User: An arginine on a helix of my target, a bacterial carboxymuconolactone decarboxylase-like domain-containing protein, lies against a nanobody's CDR3 loop.

Target: MATQTPSAAQQLIGDVAPKLVQLTDDVLFGDVWERPGLSPRDRSLITVAALTALYRTSQLPYHLRLALANGVTADELVETITHLAFYAGWPNAMSAATALKEVLAEEQPAEEPTTAHAG

Starting nanobody: EVQLLESGGGEVQPGGSLRLSCAASGFDLKFMYTSWYRQAPGKQREWVSTIGLKGKPSYAESVKGRFTISRDNAKNTLYLQMSSLRAEDTAVYYCATLPPFFWYSSGPSRFYWGQGTLVTVKP

The two are predicted to dock like this:
């Protein structure tokens, strides 16, 4: 079966914490994120805000990318971070802005033909 | 490694339909957020649609009601069914995947992009 690729959570910690992997894949992403009570866009903004405020710099780049995939624009993310400087703290906002800059730079590989590496 | 191969683009009259395909290899699409983007001449790339892990779609306002995203897990292929096409839909359409969530720094966790397929809606 060519389609049996494990999830990122399975690859990361599946050998140590298989239940946490199941909960991450099936409940967090497969249920909570899919519930109709908030749009995926709104869920992304809330998640980015929480990660910014809690200074979770390792998880923030992924959730900035997911926000973009859920229809939040780069300008809206800048506004969100700017707003949060006054409620979550200036260093938190600066770290989030730095992460966003790096995420946006990765999305514009215009000069190099990135065909050398697909990943 | 992810490889994404789009197909199905072409020329169509206003009001017409096309179905775009994006065949993936290297990952199961069912474990990824998968999306269509488009880029018209002289404009920035814009988000069109994303399908979530359990198949829940979301759409940009400009395409709601006209475009349908779907995923066939058995074929590991993402689709975009486009109907009621307008001149404004003329663009190169890209499929993109966002890998599953990581919180360690050793693996890239970024968008993977296909090469694009051109859709031209004649005036």
């Amino acid at each position: 079966m060519a389609t049996q690729t494990p999830s990122a959570a399975q690859q990361l910690i599946g050998d140590v914490a298989p239940k946490l992997v199941q909960l991450t894949d099936d409940v967090l992403f497969g249920d909570v994120w899919e519930r109709p009570g908030l749009s995926p866009r709104d869920r992304s903004l809330i998640t980015v805000a929480a990660l910014t405020a809690l200074y979770r710099t390792s998880q923030l780049p992924y959730h900035l990318r997911l926000a973009l995939a859920n229809g939040v624009t780069a300008d809206e993310l800048v506004e969100t971070i700017t707003h949060l400087a006054f409620y979550a703290g200036w260093p938190n906002a600066m770290s989030a802005a730095t992460a966003l800059k790096e995420v946006l730079a990765e999305e514009q590989p215009a000069e190099e033909p990135t065909t050398a590496h697909a990943g | 490694e992810v490889q994404l191969l789009e197909s199905g683009g072409g020329e169509v009259q206003p009001g017409g339909s096309l179905r775009l395909s994006c065949a993936a290899s290297g990952f199961d699409l069912k474990f990824m957020y998968t999306s269509w983007y488009r880029q018209a001449p002289g404009k920035q790339r814009e988000w069109v649609s994303t399908i979530g892990l359990k198949g829940k779609p979301s759409y940009a306002e400009s395409v709601k009601g006209r475009f349908t995203i779907s995923r066939d897990n058995a074929k590991n292929t993402l689709y975009l069914q486009m109907s009621s096409l307008r001149a404004e839909d003329t663009a190169v359409y890209y499929c993109a995947t966002l890998p599953p969530f990581f919180w360690y720094s050793s693996g890239p966790s970024r968008f993977y992009w296909g090469q694009g397929t051109l859709v031209t809606v004649k005036p």

How are its mutants judged?

Advisor: Each is compared with the baseline, the best design so far. All structures and binding effects are computed predictions, with no experimental measurements behind them. Numbering is sequential along each chain, and mutations are always in the nanobody.

User: What does S109D do?

Advisor: It scores level with the baseline and is not kept. Either CDR3 residue hydrogen-bonds to that arginine, target R65, through its backbone, which may be why the added charge brings nothing.

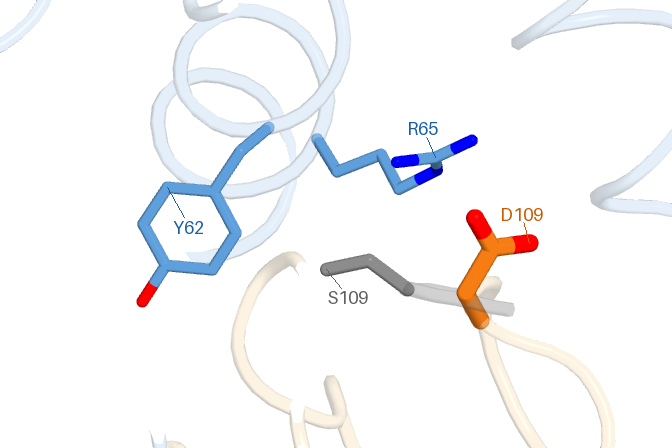
S109D is shown near target Y62 and R65, with the old side chain gray, the new one orange and target residues blue. Here and below, any dashes link polar atoms that lie close in one sampled model; some don't hold up in repeat predictions, and the text doesn't count them.

User: And F101L with F111W?

Advisor: This mutant ranks lower. In the baseline's CDR3, F101 only grazes the target, while F111 rests against target R65, L68, A69 and E107. The mutant cannot be placed reliably, so contacts cannot assign the blame.

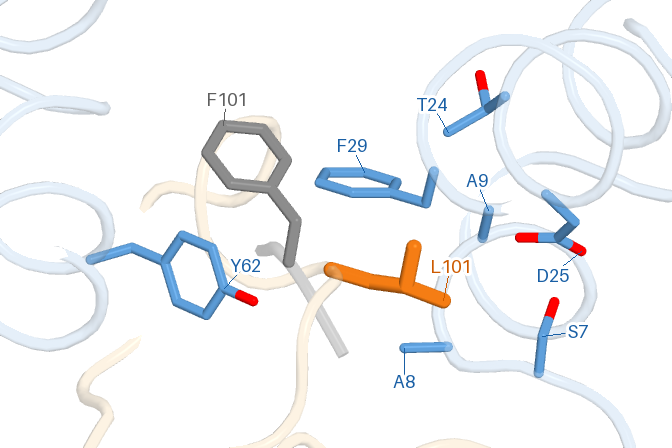
F101L is shown with target A8, A9, F29 and Y62.

User: S35T with R110S?

Advisor: The ranking holds steady. Serine or threonine at CDR1 position 35 just brushes target A69. In CDR3, S110 retains the arginine's contact with target R65 but loses E106. Neither mutation is kept.

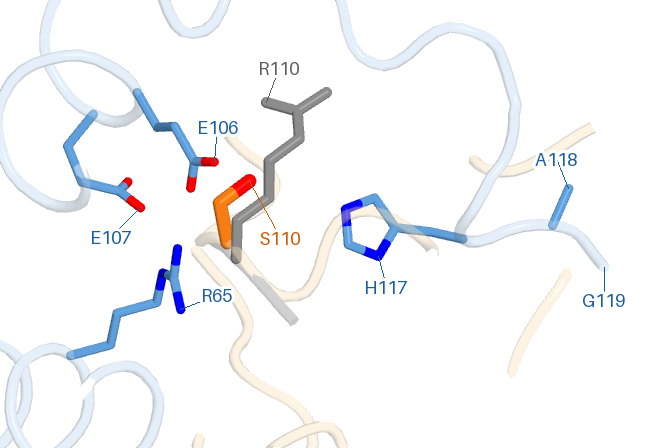
R110S is shown with target R65, E106 and E107.

User: What about K56L?

Advisor: It scores above the baseline and replaces it. The CDR2 lysine lies against target E34; leucine keeps that contact, reaches target P40 and adds a backbone hydrogen bond to E34. A nonpolar side chain plausibly suits the proline ring and settles the loop.

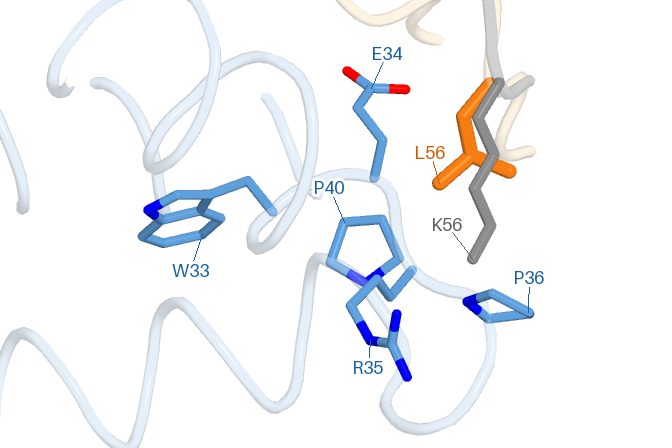
K56L is shown with target W33, E34 and P40.

User: Y33W?

Advisor: The calculation disfavors it. Either CDR1 ring touches target F29 and L66, but with tryptophan the nanobody shifts, separating its W103 from target L12 and its R110 from target R65. The larger ring may fit only at a cost elsewhere.

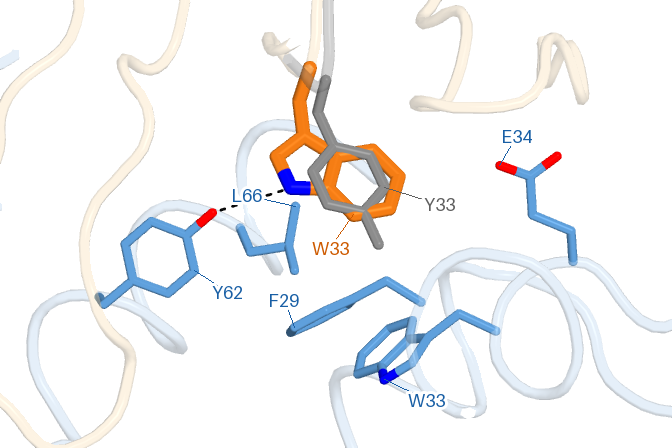
Y33W is shown with target F29, Y62 and L66.

User: F102K together with F111L?

Advisor: The pair ranks far lower. Baseline F102 lies against target Y62 and Q59, and F111 covers the patch around target L68. Losing both rings probably removes useful packing, though the mutant has no dependable modelled placement to confirm it.

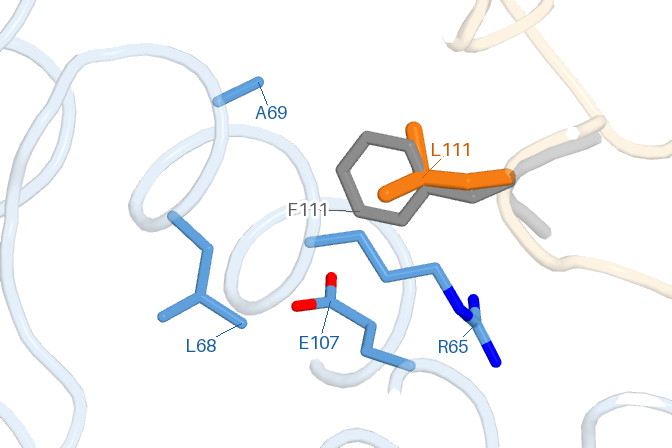
F111L is shown with target R65, L68, A69 and E107.

User: W103Q with F111I?

Advisor: This mutant underperforms in silico. W103 contacts target L12, I13 and Q59, whereas glutamine hardly reaches L12, and I111 retains only a glancing contact with target E107. The nanobody also moves, losing its P99 backbone hydrogen bond to target Y62. Either mutation could be responsible.

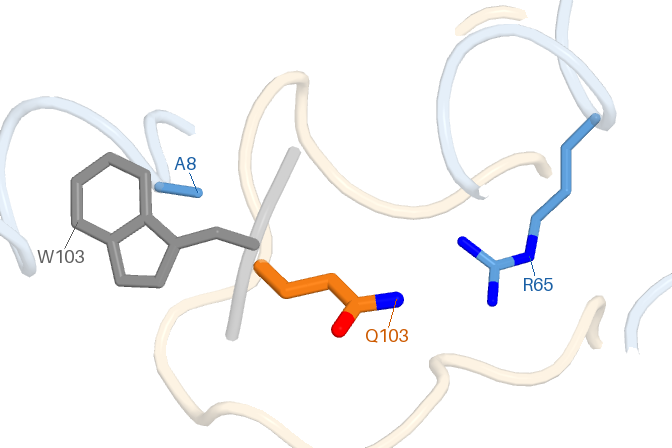
W103Q is shown with target A8 and R65, the old binder overlaid on the new pose.

User: How does F102W fare?

Advisor: It is computed to be neutral, so the baseline stands. Tryptophan trades target Q59 and Y62 for A8, T24 and F29, perhaps exchanging one packing surface for a comparable one.

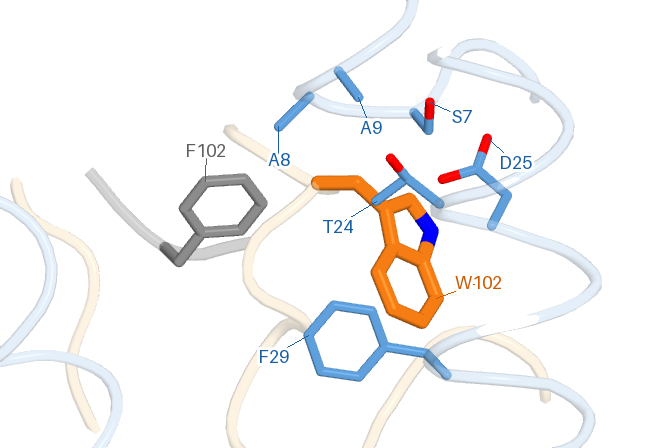
F102W is shown with target A8, T24 and F29, the old binder overlaid on the new pose.

User: R110K?

Advisor: It ranks about the same and is set aside. Lysine preserves the charge but only skims target R65 and E106, suggesting that the arginine's closer packing there contributes little.

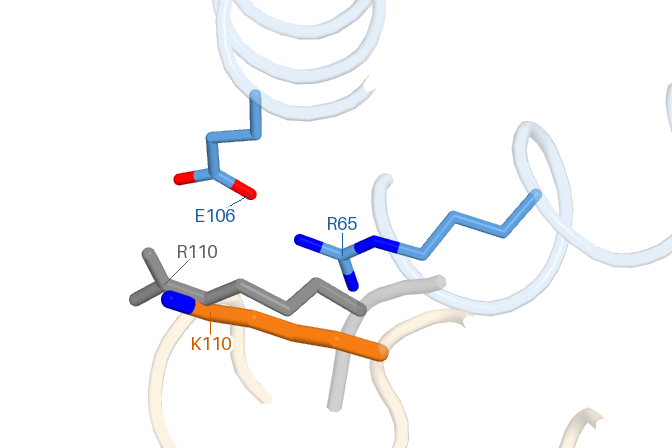
R110K is shown with target R65 and E106.

User: Y104M plus R110N?

Advisor: The combination scores below the baseline. In CDR3, methionine reaches target L12 where Y104 has no consistent partner, while N110 keeps target E106 and loses R65. These contacts do not clearly explain the drop, and neither mutation is isolated.

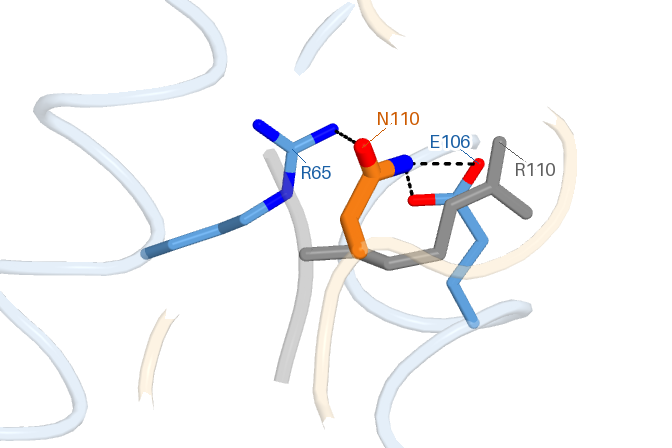
R110N is shown with target R65 and E106.

User: What about F111L alone?

Advisor: It is computed to be unfavorable. The ring's packing against target R65, L68, A69 and E107 gives way to faint contact with R65 and E106, and framework Y37 loses its hydrogen bond to the target L68 backbone. Hydrophobicity alone seems insufficient without phenylalanine's flat face. The steeper fall with F102K included suggests that lysine carries its own cost.

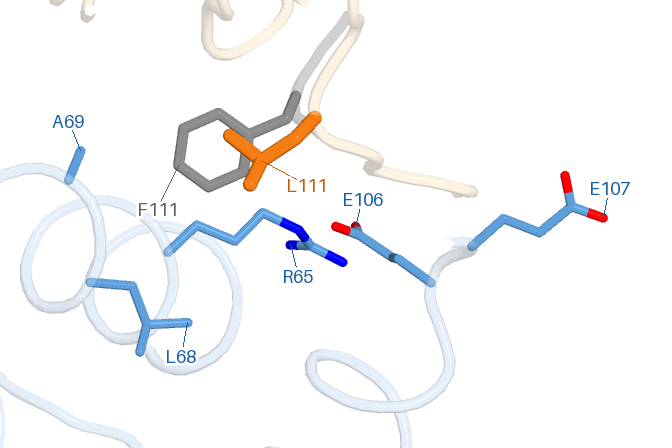
F111L is shown with target R65, L68, A69, E106 and E107.

User: S35Y?

Advisor: It roughly ties with the baseline and is not adopted. Tyrosine closes the gap to target A69, but the nanobody shifts, and its Y33, W47 and P99 lose contacts with target F29, A69 and Y62, respectively. Gain and losses may cancel.

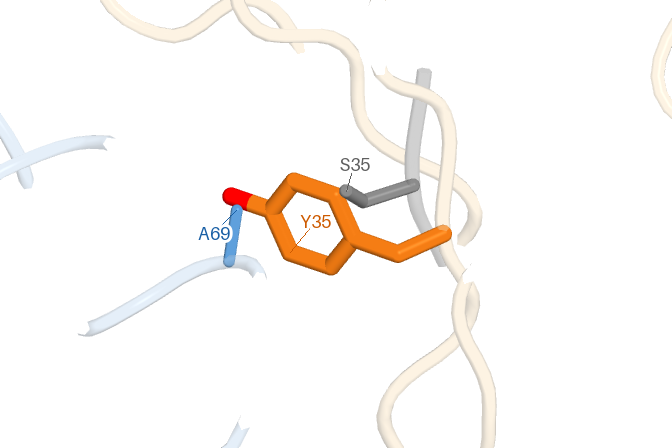
S35Y is shown with target A69.

User: And L53Y?

Advisor: The calculation favors it, and it joins K56L in the baseline. Both CDR2 residues touch target F29 and bond to target E34 through the backbone. The benefit may be indirect: nanobody G55 gains a backbone hydrogen bond to E34, and nanobody F31 and P100 meet target S7 and A8, although the framework Y37 bond is lost.

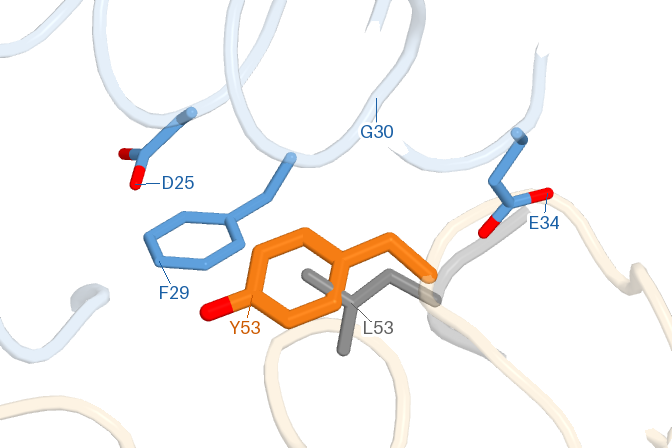
L53Y is shown with target F29, G30 and E34.

User: L98E?

Advisor: It scores far below the baseline. This CDR3 leucine nestles against target Y62, R65 and L66, whereas glutamate makes only marginal contacts. The nanobody shifts and loses its S109 backbone bond to R65. Burying a carboxylate on this largely nonpolar patch is probably costly, even beside an arginine.

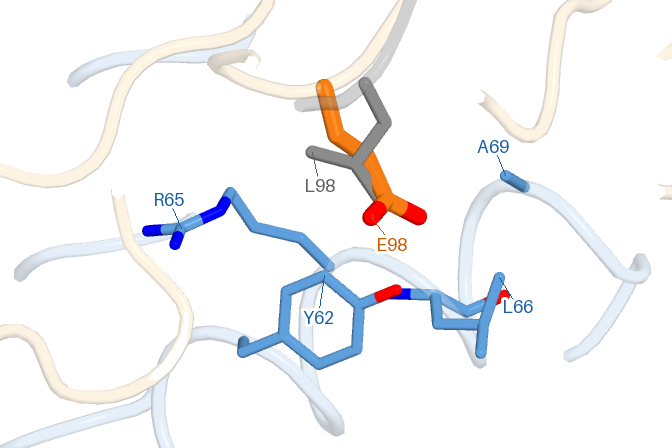
L98E is shown with target Y62, R65, L66 and A69.

User: Y53V with P100A?

Advisor: This mutant outperforms the baseline in silico, and both mutations carry forward. V53 keeps the backbone bond to target E34 but leaves target F29, which CDR3's A100 now touches in place of proline's partners, target A8 and Y62. In the shifted complex, nanobody F101 gains target A9 and L12, and nanobody F31 gains target P6. Smaller residues may let the loops reseat, but neither mutation can be credited alone.

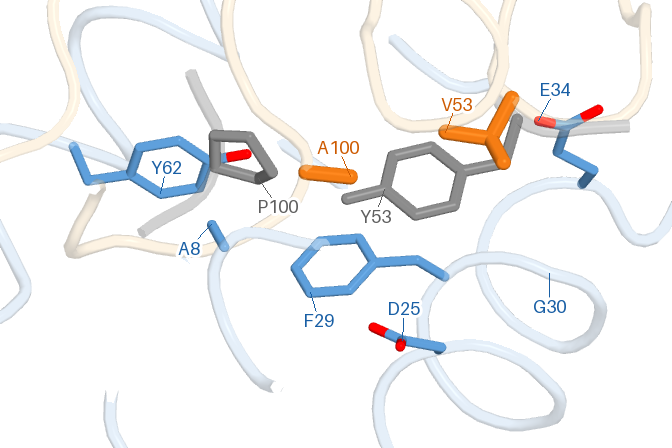
Y53V and P100A are shown with target A8, F29, E34 and Y62.

User: Y33W with V53Y?

Advisor: The pair is strongly disfavored by the calculation. The new tryptophan leaves target F29 and lies against the target's own W33, L66 and N70. Nanobody Y53 regains F29 as A100 loses it, and nanobody F101 loses a backbone bond to target Y62. Two enlarged side chains may crowd this area, displacing the nanobody. Y33W alone is unfavorable in an earlier baseline, but its share here is unknown.

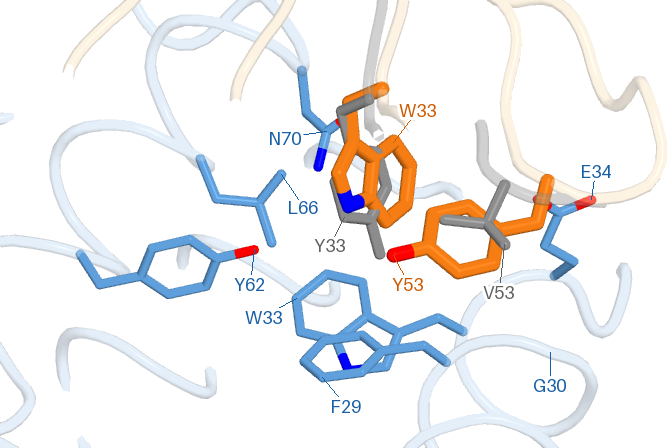
Y33W and V53Y are shown with target F29, W33, E34, L66 and N70.

User: Y104I?

Advisor: The ranking is essentially unchanged, and tyrosine stays. In this baseline Y104 leans on target A8 and Q11, while isoleucine scarcely reaches A8, so that packing appears dispensable.

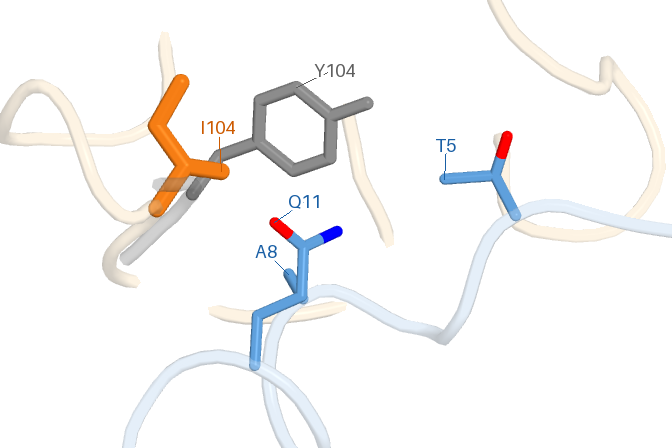
Y104I is shown with target T5, A8 and Q11.

User: Which design ranks highest overall?

Advisor: The one carrying L53V, K56L and P100A, which ranks far above the start and has a confidently predicted interface.

Its sequence: EVQLLESGGGEVQPGGSLRLSCAASGFDLKFMYTSWYRQAPGKQREWVSTIGVKGLPSYAESVKGRFTISRDNAKNTLYLQMSSLRAEDTAVYYCATLPAFFWYSSGPSRFYWGQGTLVTVKP

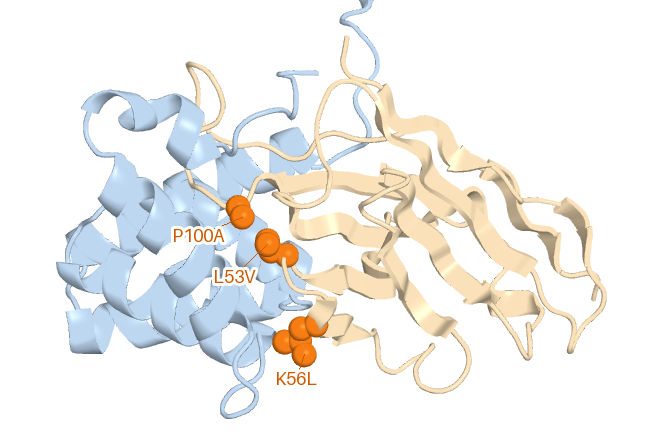
The whole final complex is shown with the target pale blue, the binder pale orange and side chains that differ from the start as orange spheres.

User: What does this target want from a binder?

Advisor: The predictions favor nonpolar packing along the target helix from Y62 to A69, with leucine at nanobody position 98 and phenylalanine at 111. Aromatic residues at 101 to 103 also appear useful, though that evidence comes mostly from paired mutations. In CDR2, they favor backbone hydrogen bonds to target E34 and leucine at 56 beside target P40. Around target F29, they prefer tyrosine at nanobody position 33, with valine at 53 and alanine at 100 together.

Nanobody positions 35, 104, 109 and 110 tolerate some substitutions without gain, although Y104M with R110N is disfavored. For predicted binding, the main things to avoid are a negative charge at 98, tryptophan at 33, and an aliphatic residue at 111, especially alongside lysine at 102.